# Side-chain edits in a minibinder against a DUF4440 domain-containing protein

The target was a DUF4440 domain-containing protein from Pseudomonadota.

Target sequence: MRIAAFGAALTLTASMAMADAKQEVLDSLHAFNVRFNEYTVTKNVDGLVGLYSDDTLWIEQNKPLVQGQDAVRQTFAFLASKDAVNDHSIDKLVVADDGSLAVMVGTAIVKVEEFNLDTTGTFLFVLRPHEDSWQIVTDMWHQHQPHDTQQ

Starting binder sequence: MTEKERKQVDATADQVIAAAENGEDGSDINISDLLKLAAAAIDELEADGDNELADKLKMMFADGMALGDEARKAFIDELAEYLIKKRA

In silico complex, binder last:
Amino acid sequence: MRIAAFGAALTLTASMAMADAKQEVLDSLHAFNVRFNEYTVTKNVDGLVGLYSDDTLWIEQNKPLVQGQDAVRQTFAFLASKDAVNDHSIDKLVVADDGSLAVMVGTAIVKVEEFNLDTTGTFLFVLRPHEDSWQIVTDMWHQHQPHDTQQ
Amino acid sequence: MTEKERKQVDATADQVIAAAENGEDGSDINISDLLKLAAAAIDELEADGDNELADKLKMMFADGMALGDEARKAFIDELAEYLIKKRA
């Protein structure tokens, strides 16, 4: 009883500490998404680019991937210049047990009023810890079809 | 617009012209690239006072995104016609 109770108490304490650490990681990823959306609303292109690593991979539908922040800056500068709505919501977070890597899958809505454009797609971020937050090391965008033959 | 951005727009213009010449609907052209090219063409037309054609391209782009292959091909053909005339 004593040895078993002592072992059970240590196991519970370690499990609760791991759960708290994982929740802090999840909370930080939600905070990252809030910051991302604040930057899109305020058209803070420098802020958005700063959320990406210098060697980030940028993967667009029907294109070879590119590396570096140039594609990131060009895309967000274009959207800002057109007063585009660009809003991300998180659908799924997958975090490595040690917090060294995260995958964020979500839905992006992009609207450009000038062109009557209203698109929805799936974004996928691969993120690594960076200072007290995260940086995107891979960004993949998959646009949903505008006319889905329902059945 | 930076030199890199201009080169990307020019590459997309090549894709649009090739698609039109081959009778294709441009479904393999990246939509973000196509939007950037269309926006540049429309901005140029508006700056030149060609607002009727600019408005037509906006409507055809929206239809091409919403309605399917036939509308998309119509947009690709119209955009290609402008791009070819501009390069002449």
């Amino acid at each position: 009883m004593r040895i078993a109770a002592f072992g059970a108490a240590l196991t519970l304490t370690a499990s609760m500490a791991m759960a708290d650490a994982k929740q802090e990681v999840l909370d930080s990823l939600h905070a990252f998404n809030v910051r991302f959306n604040e930057y899109t609303v305020t058209k803070n292109v420098d802020g958005l680019v700063g959320l990406y690593s210098d060697d980030t991979l940028w993967i667009e539908q029907n294109k070879p991937l590119v590396q570096g922040q140039d594609a990131v800056r060009q895309t967000f500068a274009f959207l800002a210049s057109k007063d585009a709505v660009n809003d991300h919501s998180i659908d799924k977070l997958v975090v490595a047990d040690d917090g060294s890597l995260a995958v964020m899958v979500g839905t992006a809505i992009v609207k450009v009023e000038e062109f009557n454009l209203d698109t929805t797609g799936t974004f996928l971020f691969v993120l690594r810890p960076h200072e007290d937050s995260w940086q995107i090391v891979t960004d993949m965008w998959h646009q949903h079809q505008p006319h889905d033959t329902q059945q | 617009m930076t030199e890199k951005e201009r080169k990307q727009v020019d590459a997309t213009a090549d894709q649009v012209i090739a698609a039109a010449e081959n009778g294709e609907d441009g479904s393999d052209i990246n939509i973000s690239d196509l939007l950037k090219l269309a926006a540049a063409a429309i901005d140029e037309l508006e700056a030149d006072g060609d607002n009727e054609l600019a408005d037509k391209l906006k409507m055809m782009f929206a239809d091409g995104m919403a309605l399917g292959d036939e509308a998309r091909k119509a947009f690709i053909d119209e955009l290609a016609e402008y791009l070819i005339k501009k390069r002449a």

All structures and outcomes below came from computational prediction, not measurement, and real binding may differ.

## D43W

In the binder's second helix, D43 formed a salt bridge with target K82 while lying near the like charge of target E114. Replacing it with tryptophan decreased predicted affinity relative to the start. The mutant could not be placed reliably on the target, so the cause was uncertain, but a bulky indole may have been a poor match for these charged neighbours.

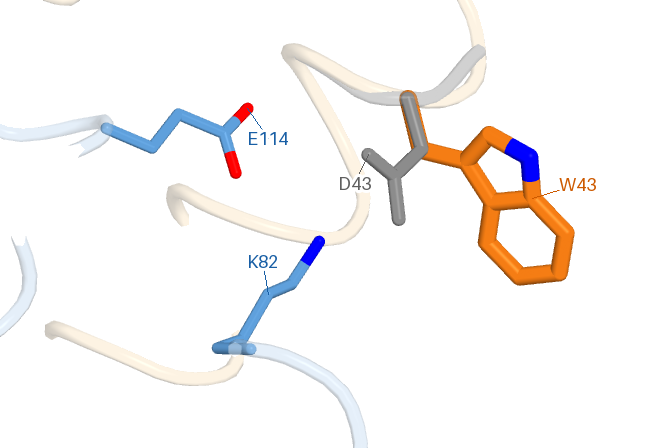
D43W laid onto the earlier pose, with the old side chain in gray, the new one in orange and target K82 and E114 in blue. Here and below, any dashes link polar atoms that lie close in one sampled model; the text follows the consensus of the predictions, so the two can differ.

## N30L/A39Y

Binder N30, in a loop, hydrogen-bonded to target E60 and the backbone of Q61 and rested against K63. Binder A39, in helix 2, lay against target F78 and F115. Changing them to leucine and tyrosine was expected to reduce affinity, and no dependable binding mode emerged. Leucine's side chain cannot form hydrogen bonds, and tyrosine may have crowded the two rings; either edit could have been responsible.

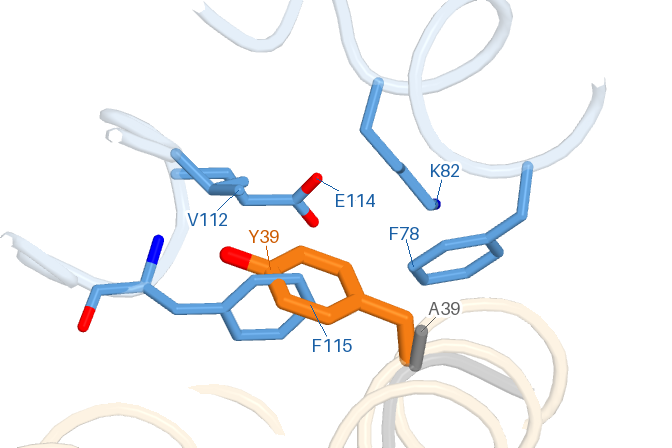
A39Y superimposed on the earlier pose, with target F78, K82, E114 and F115.

## E5S

This edit shortened E5, a residue of binder helix 1 that leaned on target Q74. Predicted affinity was essentially unchanged, and the starting design was retained. Serine only grazed Q74, suggesting that the original contact contributed little.

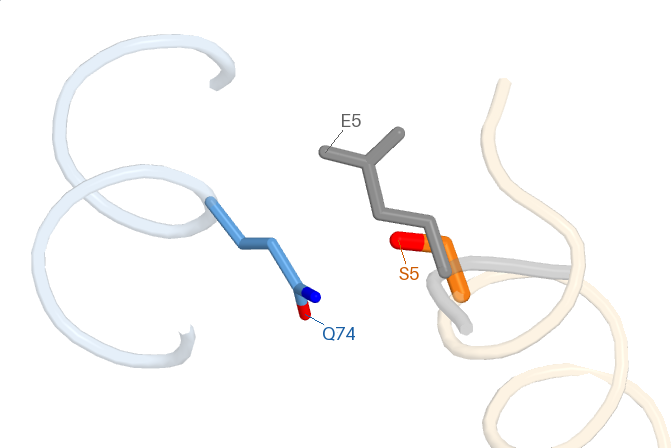
E5S beside target Q74.

## L35V

L35, in binder helix 2, packed against the rings of target F78 and F115. With valine in its place, predicted affinity decreased. The modelled complex was uncertain, but the shorter, β-branched side chain probably could not reach both rings as well, and valine is also less favorable in a helix.

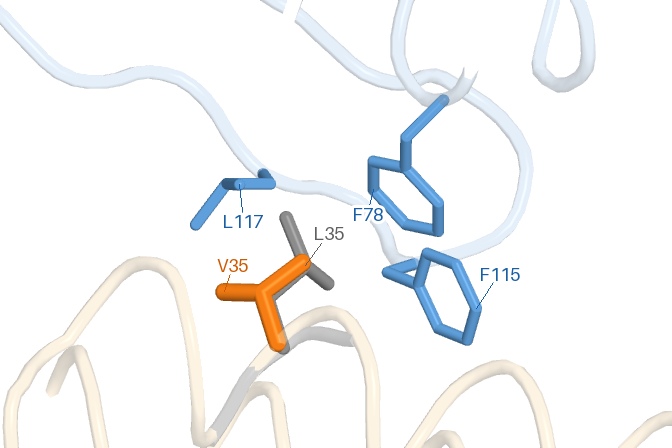
L35V laid onto the earlier pose, near target F78, F115 and L117.

## K58F

K58, in binder helix 3, lay along target E114 and formed a salt bridge with it. Phenylalanine here was expected to reduce affinity. No reliable pose was obtained, although the loss of a positive partner for the glutamate offered a plausible explanation.

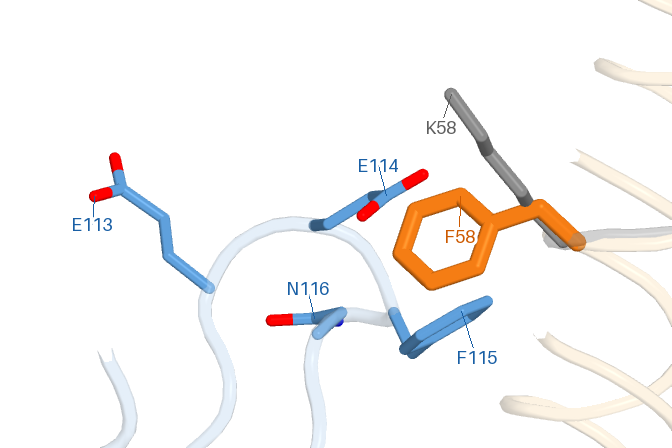
K58F overlaid on the earlier pose, with target E113, E114, F115 and N116.

## I42S

I42, in binder helix 2, rested on target F115 and was exchanged for serine. Predicted affinity increased greatly, and this mutant became the best design so far. S42 made only faint contact with target E114 and F115, so new interactions did not explain the gain. Isoleucine may have crowded this target loop, or a small polar group may have been a better neighbour for E114.

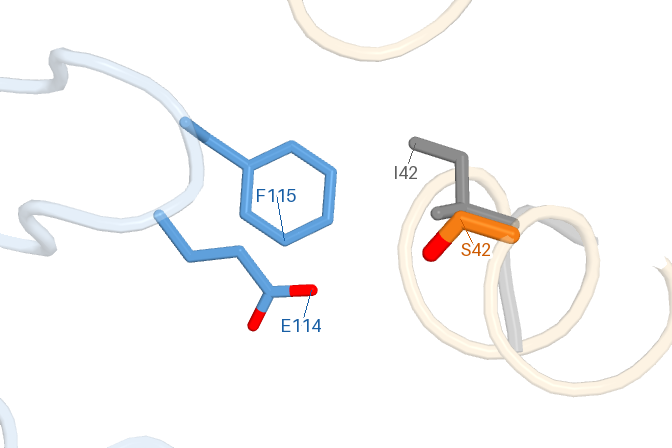
I42S next to target E114 and F115.

## D33F

With I42S carried forward, phenylalanine replaced D33 in binder helix 2. The aspartate had packed against target K63 and formed a salt bridge with it, despite the nearby negative charge of target E60. A large decrease in predicted affinity followed, and the binder's position became uncertain. Pairing with K63 was probably worth more than relief from E60, though the ring's bulk may also have mattered.

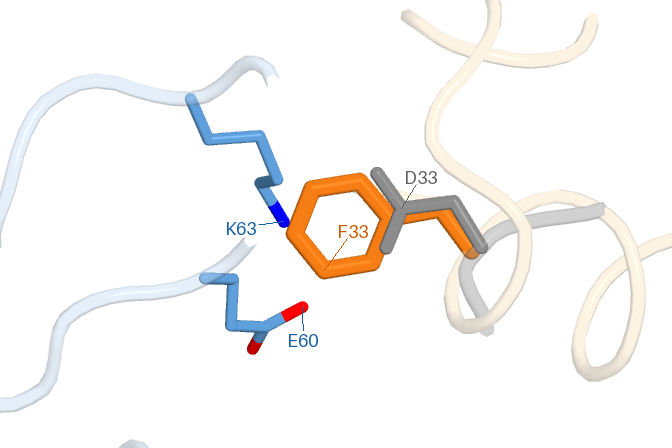
D33F laid onto the earlier pose, with target E60 and K63.

## K36L/K58A

Two binder lysines were replaced together: K36 in helix 2, which touched target F78, and K58, which lay against target E114 and F115 and paired with the glutamate's charge. The combination was expected to reduce affinity sharply. The binder adopted a different pose, in which L36 had no consistent partner and A58 merely brushed target V105, T122 and L124. Losing the E114 salt bridge would fit the K58F result, but the effects of the two edits could not be separated.

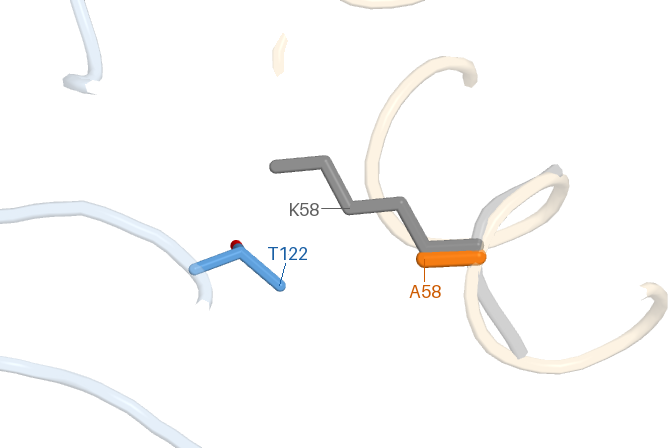
K58A near target T122, with the old binder laid onto the new pose.

## F61D

F61, in binder helix 3, sat against target F115 and L117. Predicted affinity decreased steeply when it became aspartate. The mutant had no trustworthy pose, but the edit presumably removed nonpolar packing and brought a charge to a surface that could not compensate for its lost water.

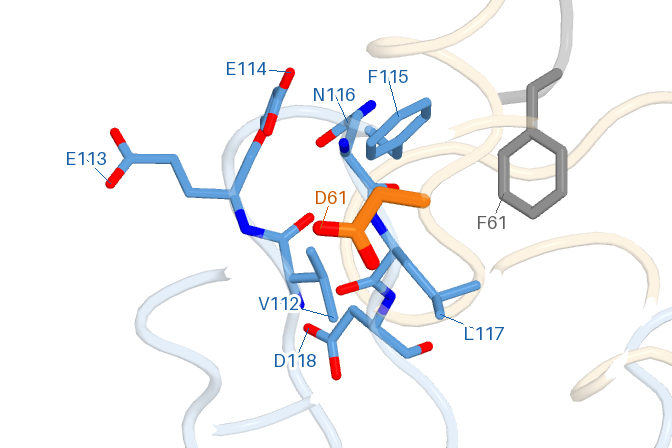
F61D superimposed on the earlier pose, alongside target residues V112 through D118.

## A38T

A38, in binder helix 2, was just within reach of target F115. Threonine left predicted affinity about the same and was not kept. T38 did pack against the ring, but any benefit may have been offset by threonine's weaker preference for helices.

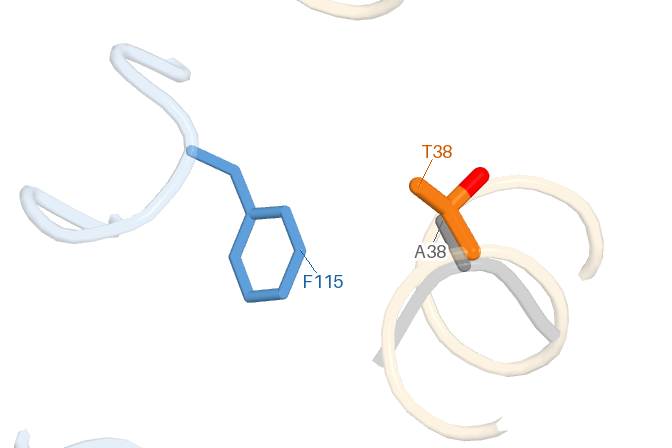
A38T beside target F115.

## A62G

In binder helix 3, A62 made glancing contact with target F115 and N116. Removing its methyl group was expected to enhance affinity, and A62G joined I42S in the best design so far.

G62 formed a backbone-to-backbone hydrogen bond with target F115. Binder A38 now packed against that same residue, and binder M59 against target N116, while binder D43 lost both its salt bridge to target K82 and its proximity to E114. Glycine usually costs helix stability, but here it seemed to allow a closer approach to the target loop.

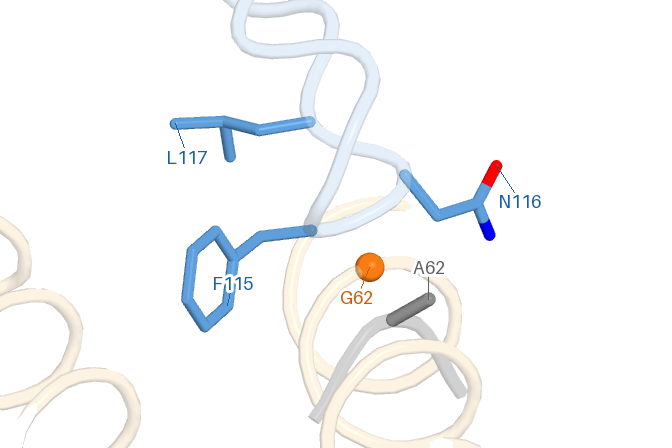
A62G with target F115, N116 and L117.

## I31M/A66K

Binder I31, in helix 2, touched target Q143, whereas binder A66, in helix 3, scarcely reached target P146. Introducing methionine and lysine increased predicted affinity, and both edits were carried forward with I42S/A62G.

M31 kept the contact with target Q143 and added L117 and T119. K66 lay against target N116 and hydrogen-bonded to it, and the backbone of binder M59 gained a hydrogen bond to N116 as well. Both flexible side chains plausibly helped by reaching more of the target, but neither could be credited alone.

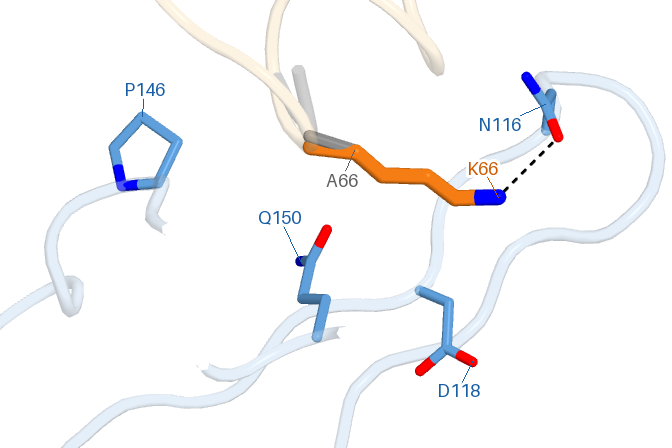
A66K among target N116, D118, P146 and Q150.

## N30D

Binder loop residue N30 still hydrogen-bonded to target E60 and the Q61 backbone and touched K63. Converting its amide to a carboxylate decreased predicted affinity markedly, leaving no well-defined complex. Aspartate has nearly the same shape as asparagine, but its side chain lacks the hydrogen-bond donor and would repel E60. A need for that donor would also fit the N30L/A39Y result.

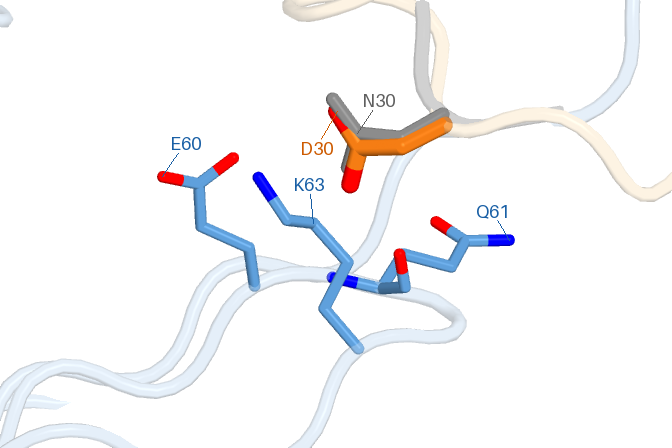
N30D overlaid on the earlier pose, with target E60, Q61 and K63.

## F61Y/M65E

Both edits lay in binder helix 3, where F61 contacted target F115 and L117, and M65 also met L117. Together they were expected to reduce affinity. The new side chains kept those partners, but binder M31 lost contact with target L117, and binder M59 and D63 lost their hydrogen bonds to target N116. Added polarity beside a nonpolar patch may have shifted the interface, through either edit or both.

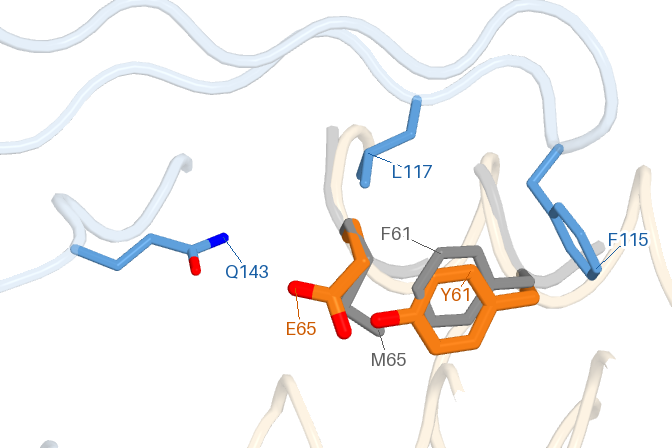
F61Y/M65E with target F115, L117 and Q143.

## G62H

Histidine was placed at binder position 62, where glycine shared a backbone hydrogen bond with target F115. Predicted affinity decreased. H62 instead packed against target N116 and bonded to its backbone, while binder M59 lost its contacts with N116 and binder M31 left target L117. Binder D43 again lay near target K82 and E114, as it had with alanine at 62. A side chain here seemed to prevent the close fit available to glycine, even when it made contacts of its own.

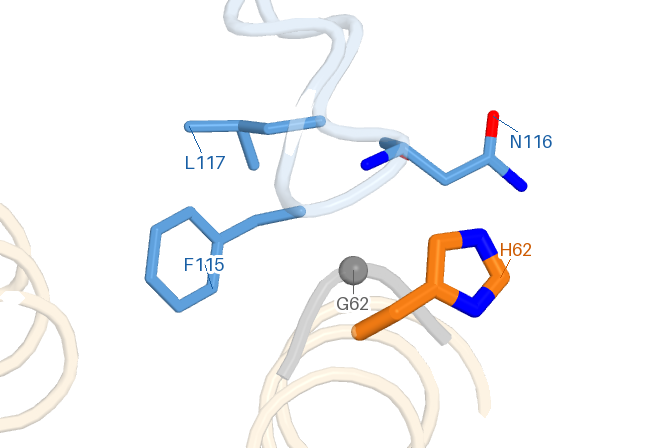
G62H beside target F115, N116 and L117.

## A39E

The methyl group of A39, in binder helix 2, rested against target F78 and F115. A change to glutamate was expected to reduce affinity. E39 kept both contacts and added packing and a salt bridge with target K82, so the contacts alone did not account for the loss. Partly burying a carboxylate beside two rings may have cost more than the ion pair returned.

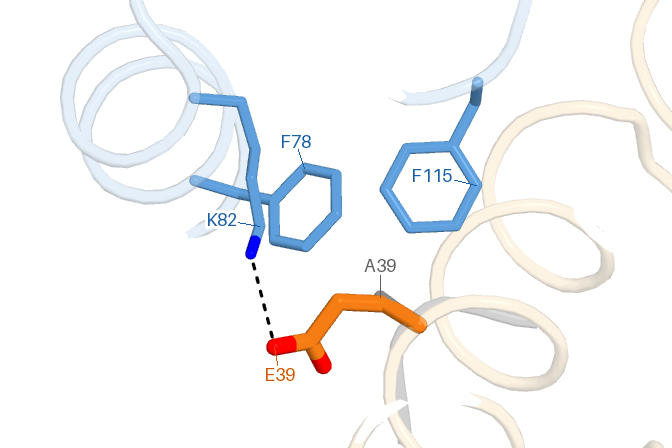
A39E with target F78, K82 and F115.

## K66L

K66, in binder helix 3, packed against target N116 and hydrogen-bonded to it. Substituting leucine decreased predicted affinity. L66 contacted target D118 and T119 instead, and nonpolar packing on these polar residues apparently did not make up for the lost bond. The loss of a positive charge near D118 may also have contributed.

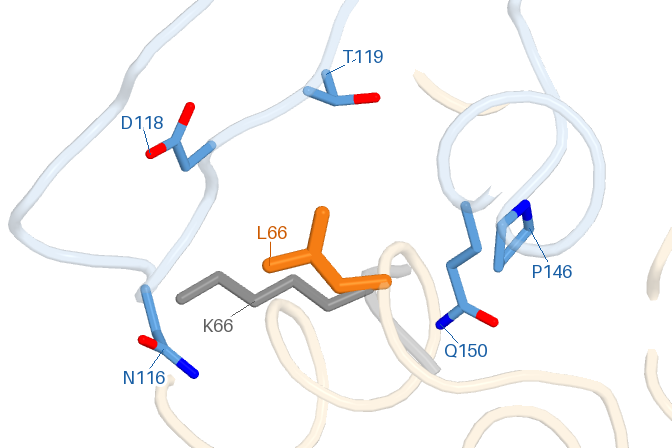
K66L among target N116, D118, T119 and P146.

## G68I

G68, in the binder loop after helix 3, only skimmed target P146. With isoleucine there, predicted affinity decreased substantially. I68 found no lasting contact with the target, and the backbone hydrogen bond from binder M59 to target N116 disappeared. These small changes hardly explained so large an effect; the loop may have needed a backbone conformation that glycine adopts easily and isoleucine resists.

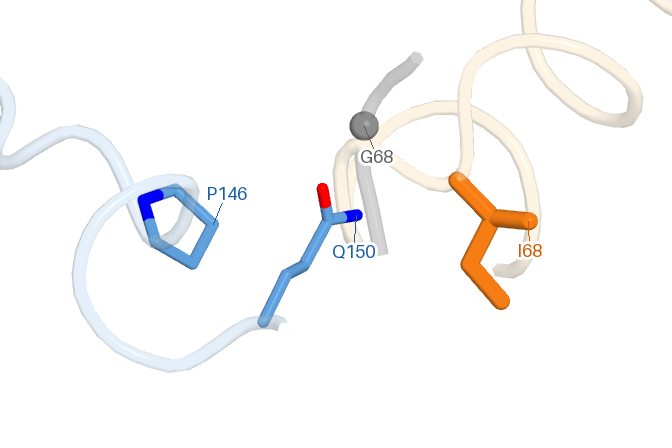
G68I near target P146 and Q150.

## The resulting design and the target's preferences

The best design overall carried I31M/I42S/A62G/A66K. Its predicted affinity was far higher than that of the start, and its interface was modelled with confidence.

Final binder sequence: MTEKERKQVDATADQVIAAAENGEDGSDINMSDLLKLAAAASDELEADGDNELADKLKMMFGDGMKLGDEARKAFIDELAEYLIKKRA

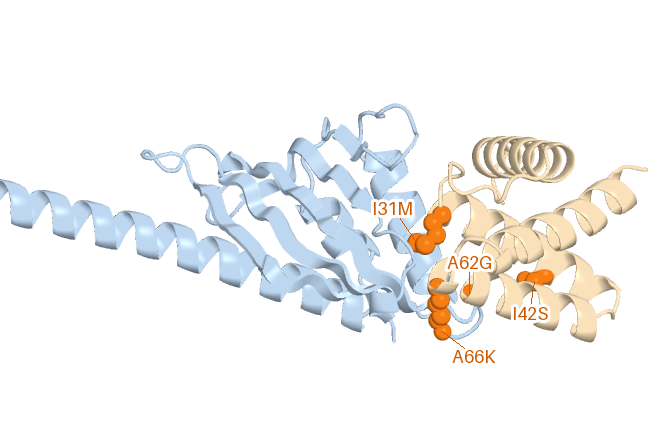
The whole final complex, with the target in pale blue, the binder in pale orange and the side chains that differ from the start as orange spheres.

The predictions favored a nonpolar binder surface over target F78, F115 and L117. Binder L35, A38, A39, F61 and M65 supplied it, with M31 extending it toward target T119 and Q143. Shortening L35 or placing a negative charge at binder position 39 or 61 was disfavored.

Around that patch, the predictions favored specific polar partners on the binder: asparagine at 30 for target E60 and the Q61 backbone, aspartate at 33 for target K63, lysine at 58 for target E114, and lysine at 66 for target N116. Every mutant that replaced one of these with a nonpolar residue had lower predicted affinity, as did the near match in shape, N30D.

Elsewhere they favored small binder residues: serine at 42 and glycine at 62, facing the target's E114–N116 loop, and glycine in the binder's own loop at 68. On these predictions, bulk at those positions is best avoided, even where a larger side chain appears to offer an extra contact.